# Side-chain changes in a minibinder against Cmr5

The target was the CRISPR type III-B/RAMP module-associated protein Cmr5, from Cyanobacteriota.

Target sequence: MAWESYKLDQEAHDLVVKYRDKKDALNQAYKMRVAVAYGLERFWGEQFRLVKDRDKADYWRDTWKALVKIMANAGVKIPNDNVSSDDTAAIKIMANKLWEFPVEQRKVAIAVLTQLCDSMVWWTQRYKPTKNNGNNGGEEDE

Starting minibinder sequence: NEEEESMRRFLQSFIDEAPNMSEEDFQDFIDFLYYAINNAPGGVFGGVPAKDFKSYIKRIIKAYKEWIASQ

Predicted complex (target, then binder):
């Protein structure tokens, strides 16, 4: 239990570090945490709503990949077809796979994704600069 | 209800950090949250009827606006 929490927290930290300097990364983490309440197919699909902002779309996709990795380590295979945003048929096929995903495994996957996103929010808040950052919260003078 | 409590804890942590957000970023998140609540499958969001979160969200917006006005 504590070991698995550490690995989940490490995945979240790596995601946040990768995206911390990208525009609006804090809001994406908040939005991801909200999107978990929708379910797996909506969470996965949000990257395609963001196609015009590659950094944001990549953040959602990479977060989905992290879920897939964590769940695979637990012996659960989450669908993760490589899908182009302009391939409507492939998007529908992937959404159907997620919609038909077994309910017991879906419940576990949603719980893991919620914990992952909660950890990402925590790390993002720790690393974010203040708005119009004139002072850091810590007194790390140069 | 664990799901409801988890979502409420998240929203409280968001409120605590909202003073560090621009008004544009705050509004962008609130719009996303309203979209999620209004389109919640079966009218259920966070394990409860979605309408229960609408009044909570109105209180969040009011608190943020009052904080901004006090600056």
């Amino acid at each position: 239990m504590a070991w698995e929490s550490y690995k989940l927290d490490q995945e979240a930290h790596d995601l946040v570090v990768k995206y911390r300097d990208k525009k609006d990364a804090l809001n994406q983490a908040y939005k991801m945490r909200v999107a978990v309440a929708y379910g797996l197919e909506r969470f996965w699909g949000e990257q395609f709503r963001l196609v015009k902002d590659r950094d944001k779309a990549d953040y959602w996709r990479d977060t989905w990949k992290a879920l897939v990795k964590i769940m695979a380590n637990a012996g659960v295979k989450i669908p993760n077809d490589n899908v182009s945003s302009d391939d409507t048929a492939a998007i529908k096929i992937m959404a159907n796979k997620l919609w038909e995903f077994p309910v017991e495994q879906r419940k576990v996957a949603i719980a893991v994704l919620t914990q992952l996103c909660d950890s990402m929010v925590w790390w993002t808040q720790r690393y974010k600069p203040t708005k119009n950052n004139g002072n850091n919260g810590g007194e790390e003078d140069e | 209800n664990e799901e409801e409590e988890s979502m409420r804890r998240f929203l409280q942590s968001f409120i605590d950090e909202a003073p560090n957000m621009s008004e544009e970023d705050f509004q962008d998140f609130i719009d996303f949250l309203y979209y999620a609540i209004n389109n919640a499958p079966g009218g259920v969001f966070g394990g409860v009827p979605a309408k229960d979160f609408k009044s909570y969200i109105k209180r969040i917006i009011k608190a943020y606006k009052e904080w901004i006005a006090s600056q």

All structures and binding effects described here were computed, and none was measured.

## The helices and loop facing target Arg33 and Val34

The change L33W, in the binder's second helix, weakened predicted binding relative to the starting design, which remained the parent sequence. Binder Leu33 had rested against target Val34, and tryptophan did too. Nearby, however, binder Phe29 lost Val34 and binder Asp28 lost its hydrogen bond to target Asn27. The larger ring may have unsettled its neighbours more than new contacts elsewhere could repay.

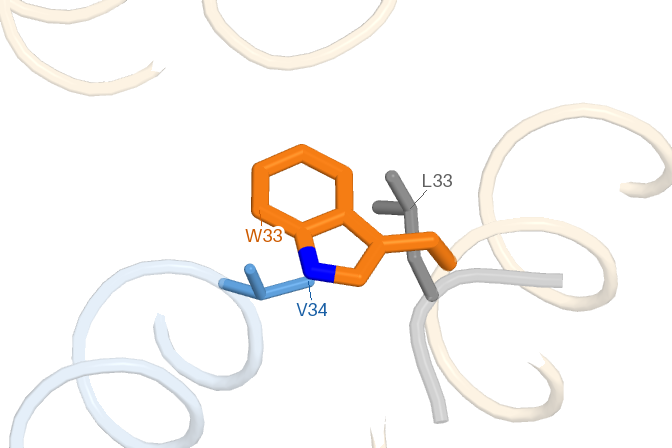
L33W beside target Val34, with the old side chain in gray, the new one in orange and the target in blue. In every panel, a dashed line is a polar contact in that particular model; the text goes by what most predictions agree on, which may be fewer bonds.

With G46W, in a binder loop, predicted binding was far weaker. Gly46 had only grazed target Ala37, whereas tryptophan lay against target Arg33. The binder shifted, and its Ser6 lost a hydrogen bond to that arginine. The loop probably needed the small size or backbone freedom of glycine.

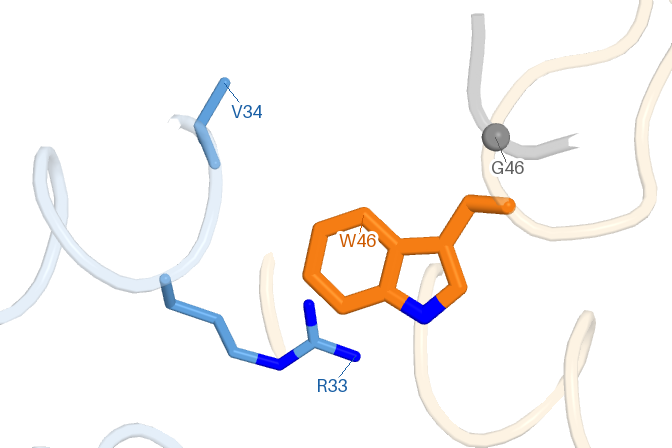
G46W with target Arg33 and Val34.

M7E, in the binder's first helix, was predicted to be very harmful. Met7 had made only glancing contact with target Arg33, Val34 and Ala37, yet the glutamate variant could not be placed reliably on the target. One plausible cause was the cost of partly burying a charge beside nonpolar side chains.

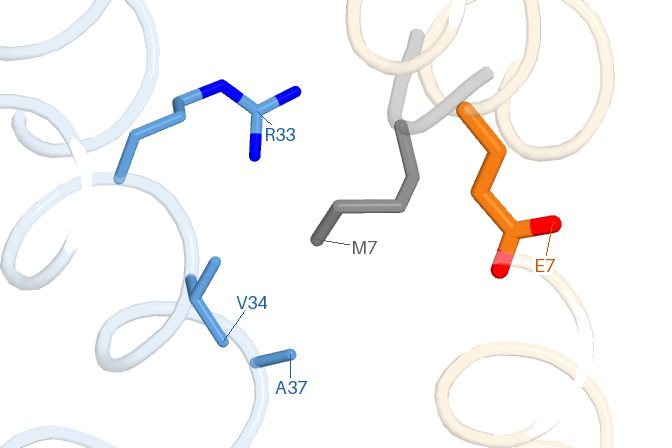
M7E with target Arg33, Val34 and Ala37.

## Along the binder's second helix

Together, D28E and Y35E left predicted binding about the same, and neither was kept. Binder Glu28 preserved the aspartate's hydrogen bond to target Asn27 and salt bridge to target Lys31. Binder Tyr35 had packed and hydrogen-bonded with target Tyr38 and Arg49, while Glu35 instead formed salt bridges with target Arg42 and Arg49. The gains and losses may have roughly cancelled.

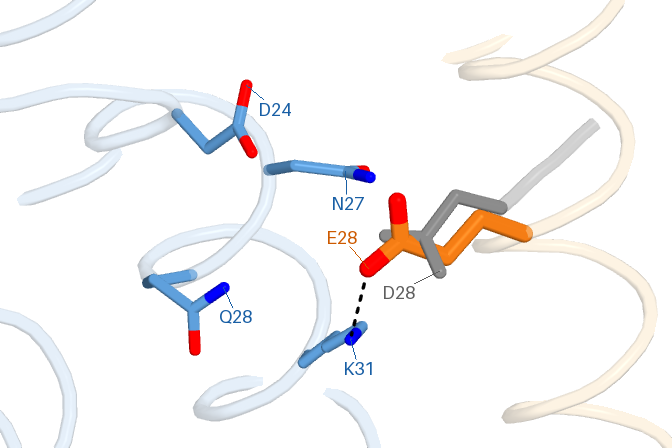
D28E among target Asp24, Asn27, Gln28 and Lys31.

D25K made predicted binding much weaker. Binder Asp25 had formed a backbone hydrogen bond with target Asn27, but it also sat near the like charge of target Asp24. Reversing the charge produced no salt bridge there. The binder settled differently, leaving Lys25 in marginal contact with target Ala37.

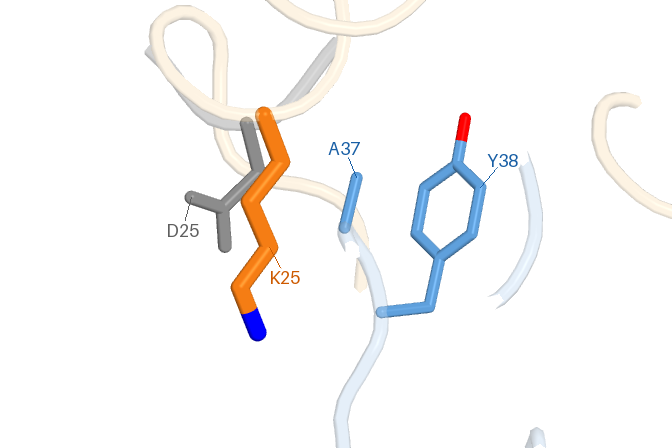
D25K near target Ala37 and Tyr38, with the old binder laid onto the new pose.

The F29M variant had weaker predicted binding than the parent sequence. Binder Phe29 had nestled against target Tyr30, Lys31 and Val34. Methionine kept the first two and reached target Asn27, but lost Val34, and binder Asp28 lost its hydrogen bond to Asn27. A flexible chain seemed to fill this site less well than a flat ring.

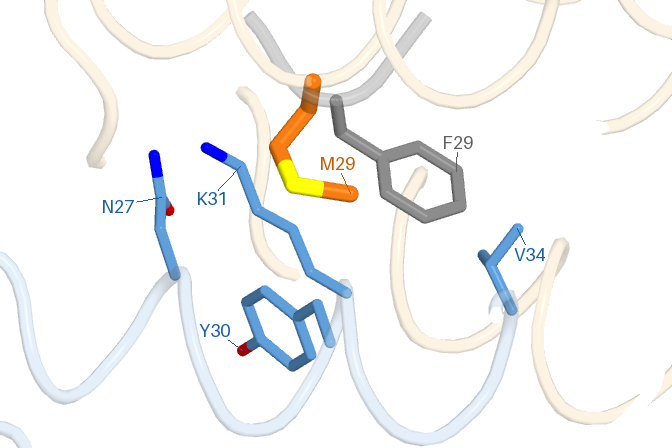
F29M with target Asn27, Tyr30, Lys31 and Val34.

At the same position, F29Y was predicted to be severely harmful. The packing of binder Phe29 gave way to a complex with no dependable arrangement. Tyrosine adds only a hydroxyl, which may have lacked room or a hydrogen-bond partner. Taken with methionine, this suggested a site sensitive to both shape and polarity.

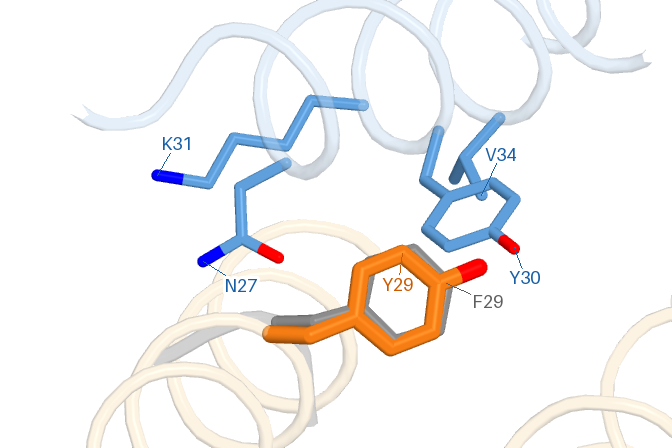
F29Y beside target Asn27, Tyr30, Lys31 and Val34.

A36Y weakened predicted binding. Binder Ala36 had contacted only target Tyr38. Tyrosine retained that contact, spread across target Val34, Ala35 and Arg42, and hydrogen-bonded to target Glu46. These richer contacts did not explain the outcome.

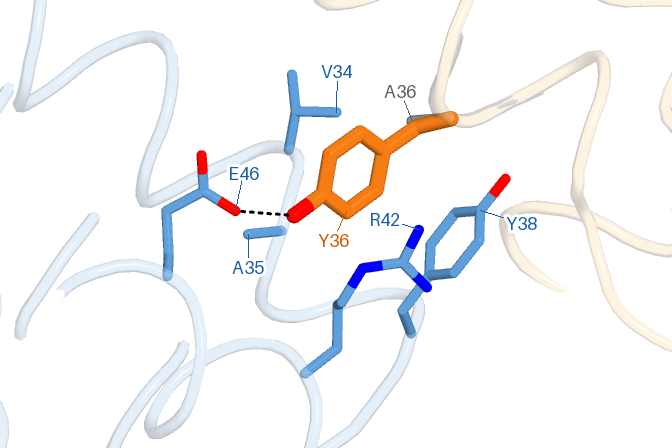
A36Y among target Val34, Ala35, Tyr38, Arg42 and Glu46.

## Around target Arg33 and Lys31

Predicted binding was far weaker after S6V, in the binder's first helix. Ser6 had hydrogen-bonded to target Arg33, and with valine no trustworthy binding geometry emerged. Valine lacks a hydroxyl, and its branching near the backbone suits helices poorly, so either property could have contributed.

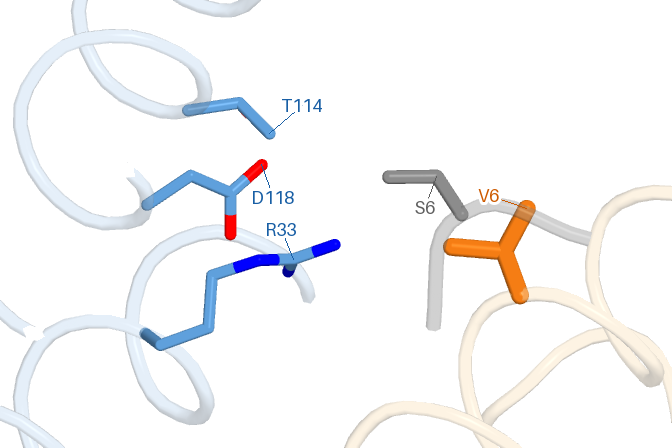
S6V with target Arg33, Thr114 and Asp118.

F32E, in the second helix, strengthened predicted binding, and this variant became the parent sequence. Binder Phe32 had leaned on target Lys31 and Val34, while glutamate kept only Lys31. An acid beside that lysine was plausibly a better electrostatic match, although no salt bridge appeared in this model. Elsewhere, binder Glu17 gained a salt bridge to target Arg126, and binder Asn20 and Met21 met target Lys128 and Asn27, respectively. These gains may have outweighed the losses, which included the contact of binder Phe29 with Val34.

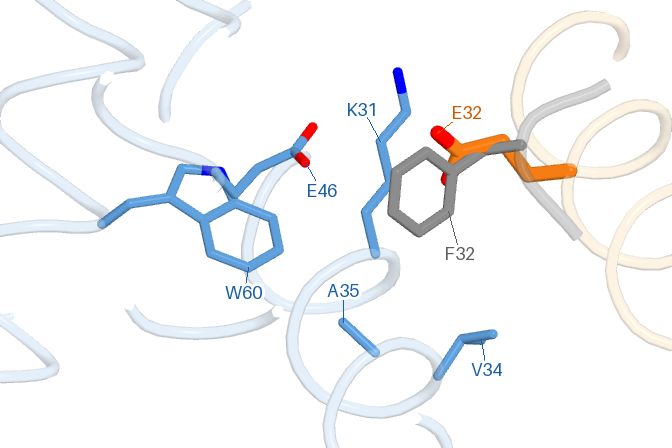
F32E with target Lys31, Val34, Ala35, Glu46 and Trp60.

On the new parent sequence, S6A was predicted to be very harmful. It removed the hydroxyl that could bond to target Arg33, and the binder's placement became uncertain. Because alanine is small and favors helices, the missing polar group offered a simpler explanation for both alanine and valine than branching did.

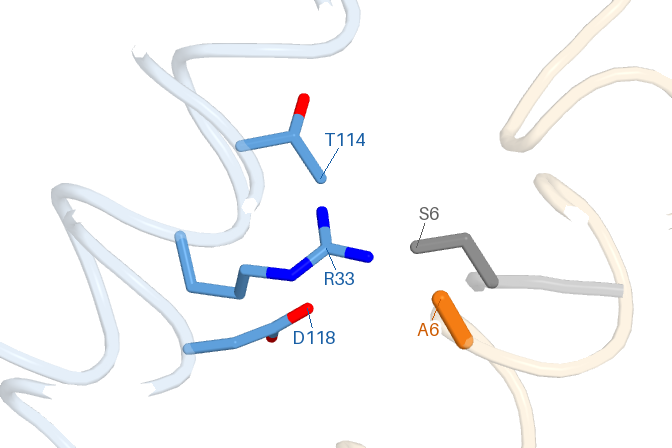
S6A near target Arg33, Thr114 and Asp118.

## The binder's first helix and adjoining loop

A18L, in the loop after the first helix, gave much weaker predicted binding. Binder Ala18 had just brushed target Lys128, and leucine found no lasting partner. Binder Glu17 lost its salt bridge to target Arg126 and binder Met21 left target Asn27, although binder Asp25 and Asp28 regained hydrogen bonds to Asn27. The bulkier side chain may have acted indirectly by reshaping the loop.

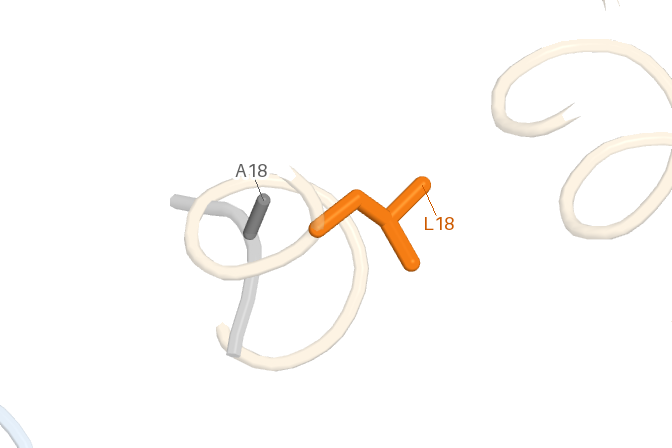
A18L, with no target residue close enough to be drawn.

The combination of S6Y and A18P was predicted to be helpful, and both joined F32E in the parent sequence. Binder Tyr6 lay against target Thr114 in place of the serine's hydrogen bond to target Arg33, while binder Pro18 lightly touched target Gln125. As the binder repositioned, its Phe14 reached target Val121 and its Leu33 left target Val34. Tyrosine may have added useful packing and proline may have stiffened the loop, but this variant could not separate their effects.

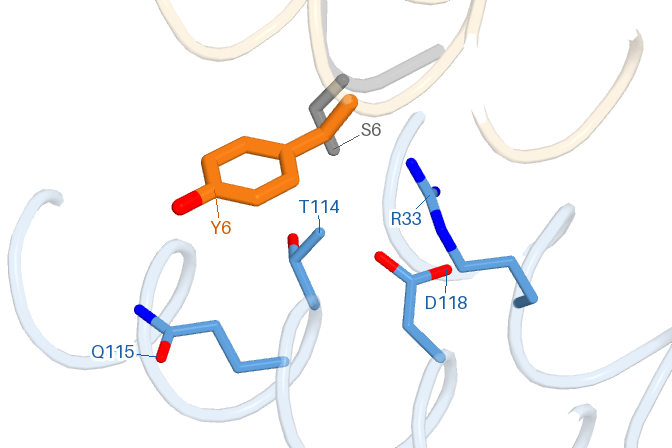
S6Y with target Arg33, Thr114, Gln115 and Asp118.

Y6S with K58E was predicted to be harmless but no real improvement, so the parent sequence stood. The restored binder Ser6 traded packing against target Thr114 for hydrogen bonds to target Arg33 and Asp118. Binder position 58, in the third helix, had no persistent target contact with either side chain. Serine and tyrosine thus appeared comparably suitable alongside Pro18, unless K58E masked a difference.

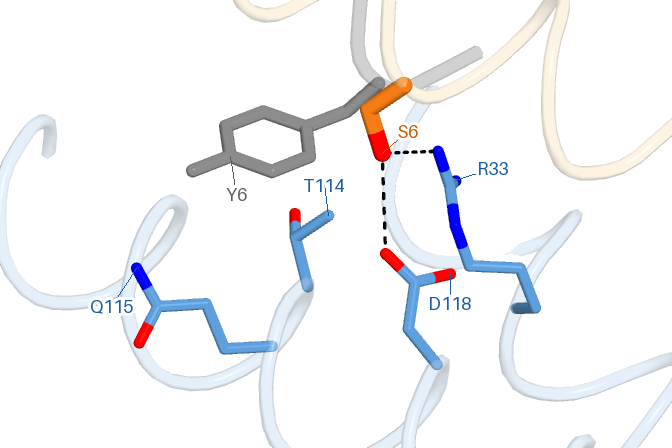
Y6S with target Arg33, Thr114, Gln115 and Asp118.

F10H, in the first helix, greatly weakened predicted binding. Binder Phe10 had spanned target Arg33, Val34 and Val121. In a shifted complex, histidine kept Arg33 but exchanged the valines for target Thr114 and Asp118. The smaller, more polar ring was probably a poor cover for that nonpolar patch.

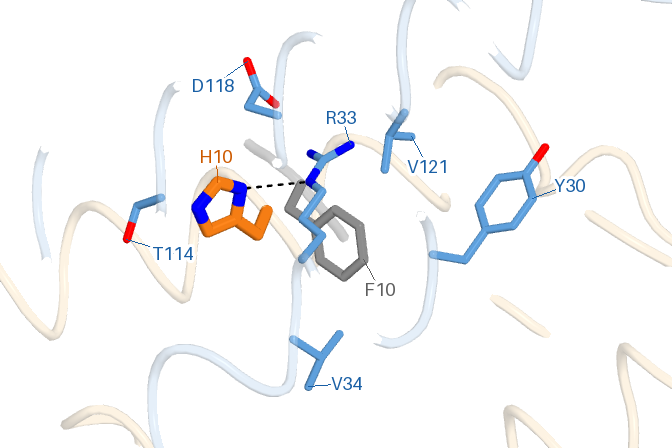
F10H among target Tyr30, Arg33, Val34, Thr114, Asp118 and Val121.

One helical turn along, F14L made predicted binding stronger and was kept. Binder Phe14 had contacted target Tyr30 and Val121, whereas leucine touched only Tyr30. The binder moved, however, so that its Phe29 and Leu33 regained target Val34 and its Glu17 lay against target Gln125. A smaller hydrophobic side chain on the first helix may have allowed the second helix to seat more closely.

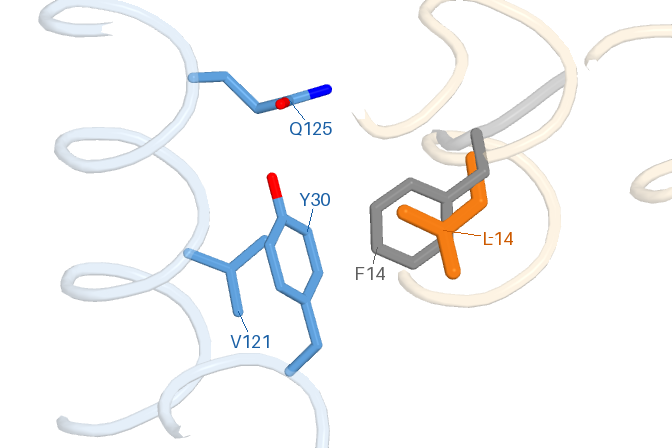
F14L with target Tyr30, Val121 and Gln125.

## The whole interface

The best variant overall carried S6Y, F14L, A18P and F32E. Its predicted binding was far stronger than that of the starting design, and its interface was modelled with confidence.

Final sequence: NEEEEYMRRFLQSLIDEPPNMSEEDFQDFIDELYYAINNAPGGVFGGVPAKDFKSYIKRIIKAYKEWIASQ

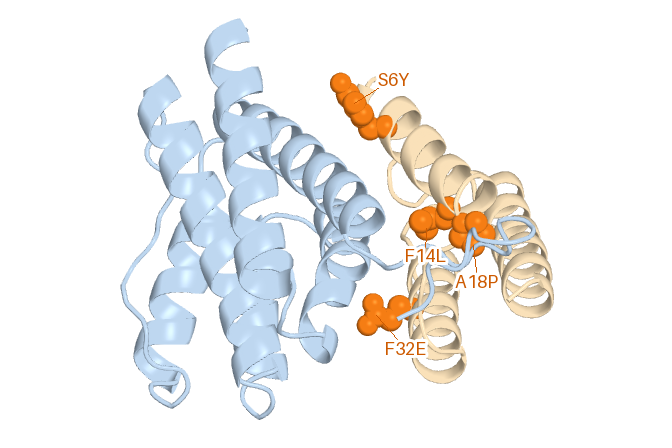
The whole final complex, with the target in pale blue, the binder in pale orange and the side chains that differ from the start as orange spheres.

The predictions favored a hydrophobic binder face over target Tyr30, Val34, Ala37 and Val121, supplied by binder Phe10, Leu14, Phe29, Leu33 and Phe45. Size mattered by position: phenylalanine was preferred at 10 and 29, while leucine did better than the aromatic residues tested at 14 and 33.

Around that face, the favored design paired acids with target bases, placing binder Asp28 and Glu32 in salt bridges with Lys31, and binder Glu17 with Arg126. Binder position 6 accepted serine or tyrosine, although the final Tyr6 engaged target Arg33 through a backbone hydrogen bond, so the two need not have worked alike. Proline at binder position 18 was favored as part of a paired change.

The predictions argued against extra bulk at binder positions 33, 36 and 46, leucine at 18, alanine or valine at 6, glutamate at 7 and lysine at 25, and against more polar rings in place of binder Phe10 and Phe29.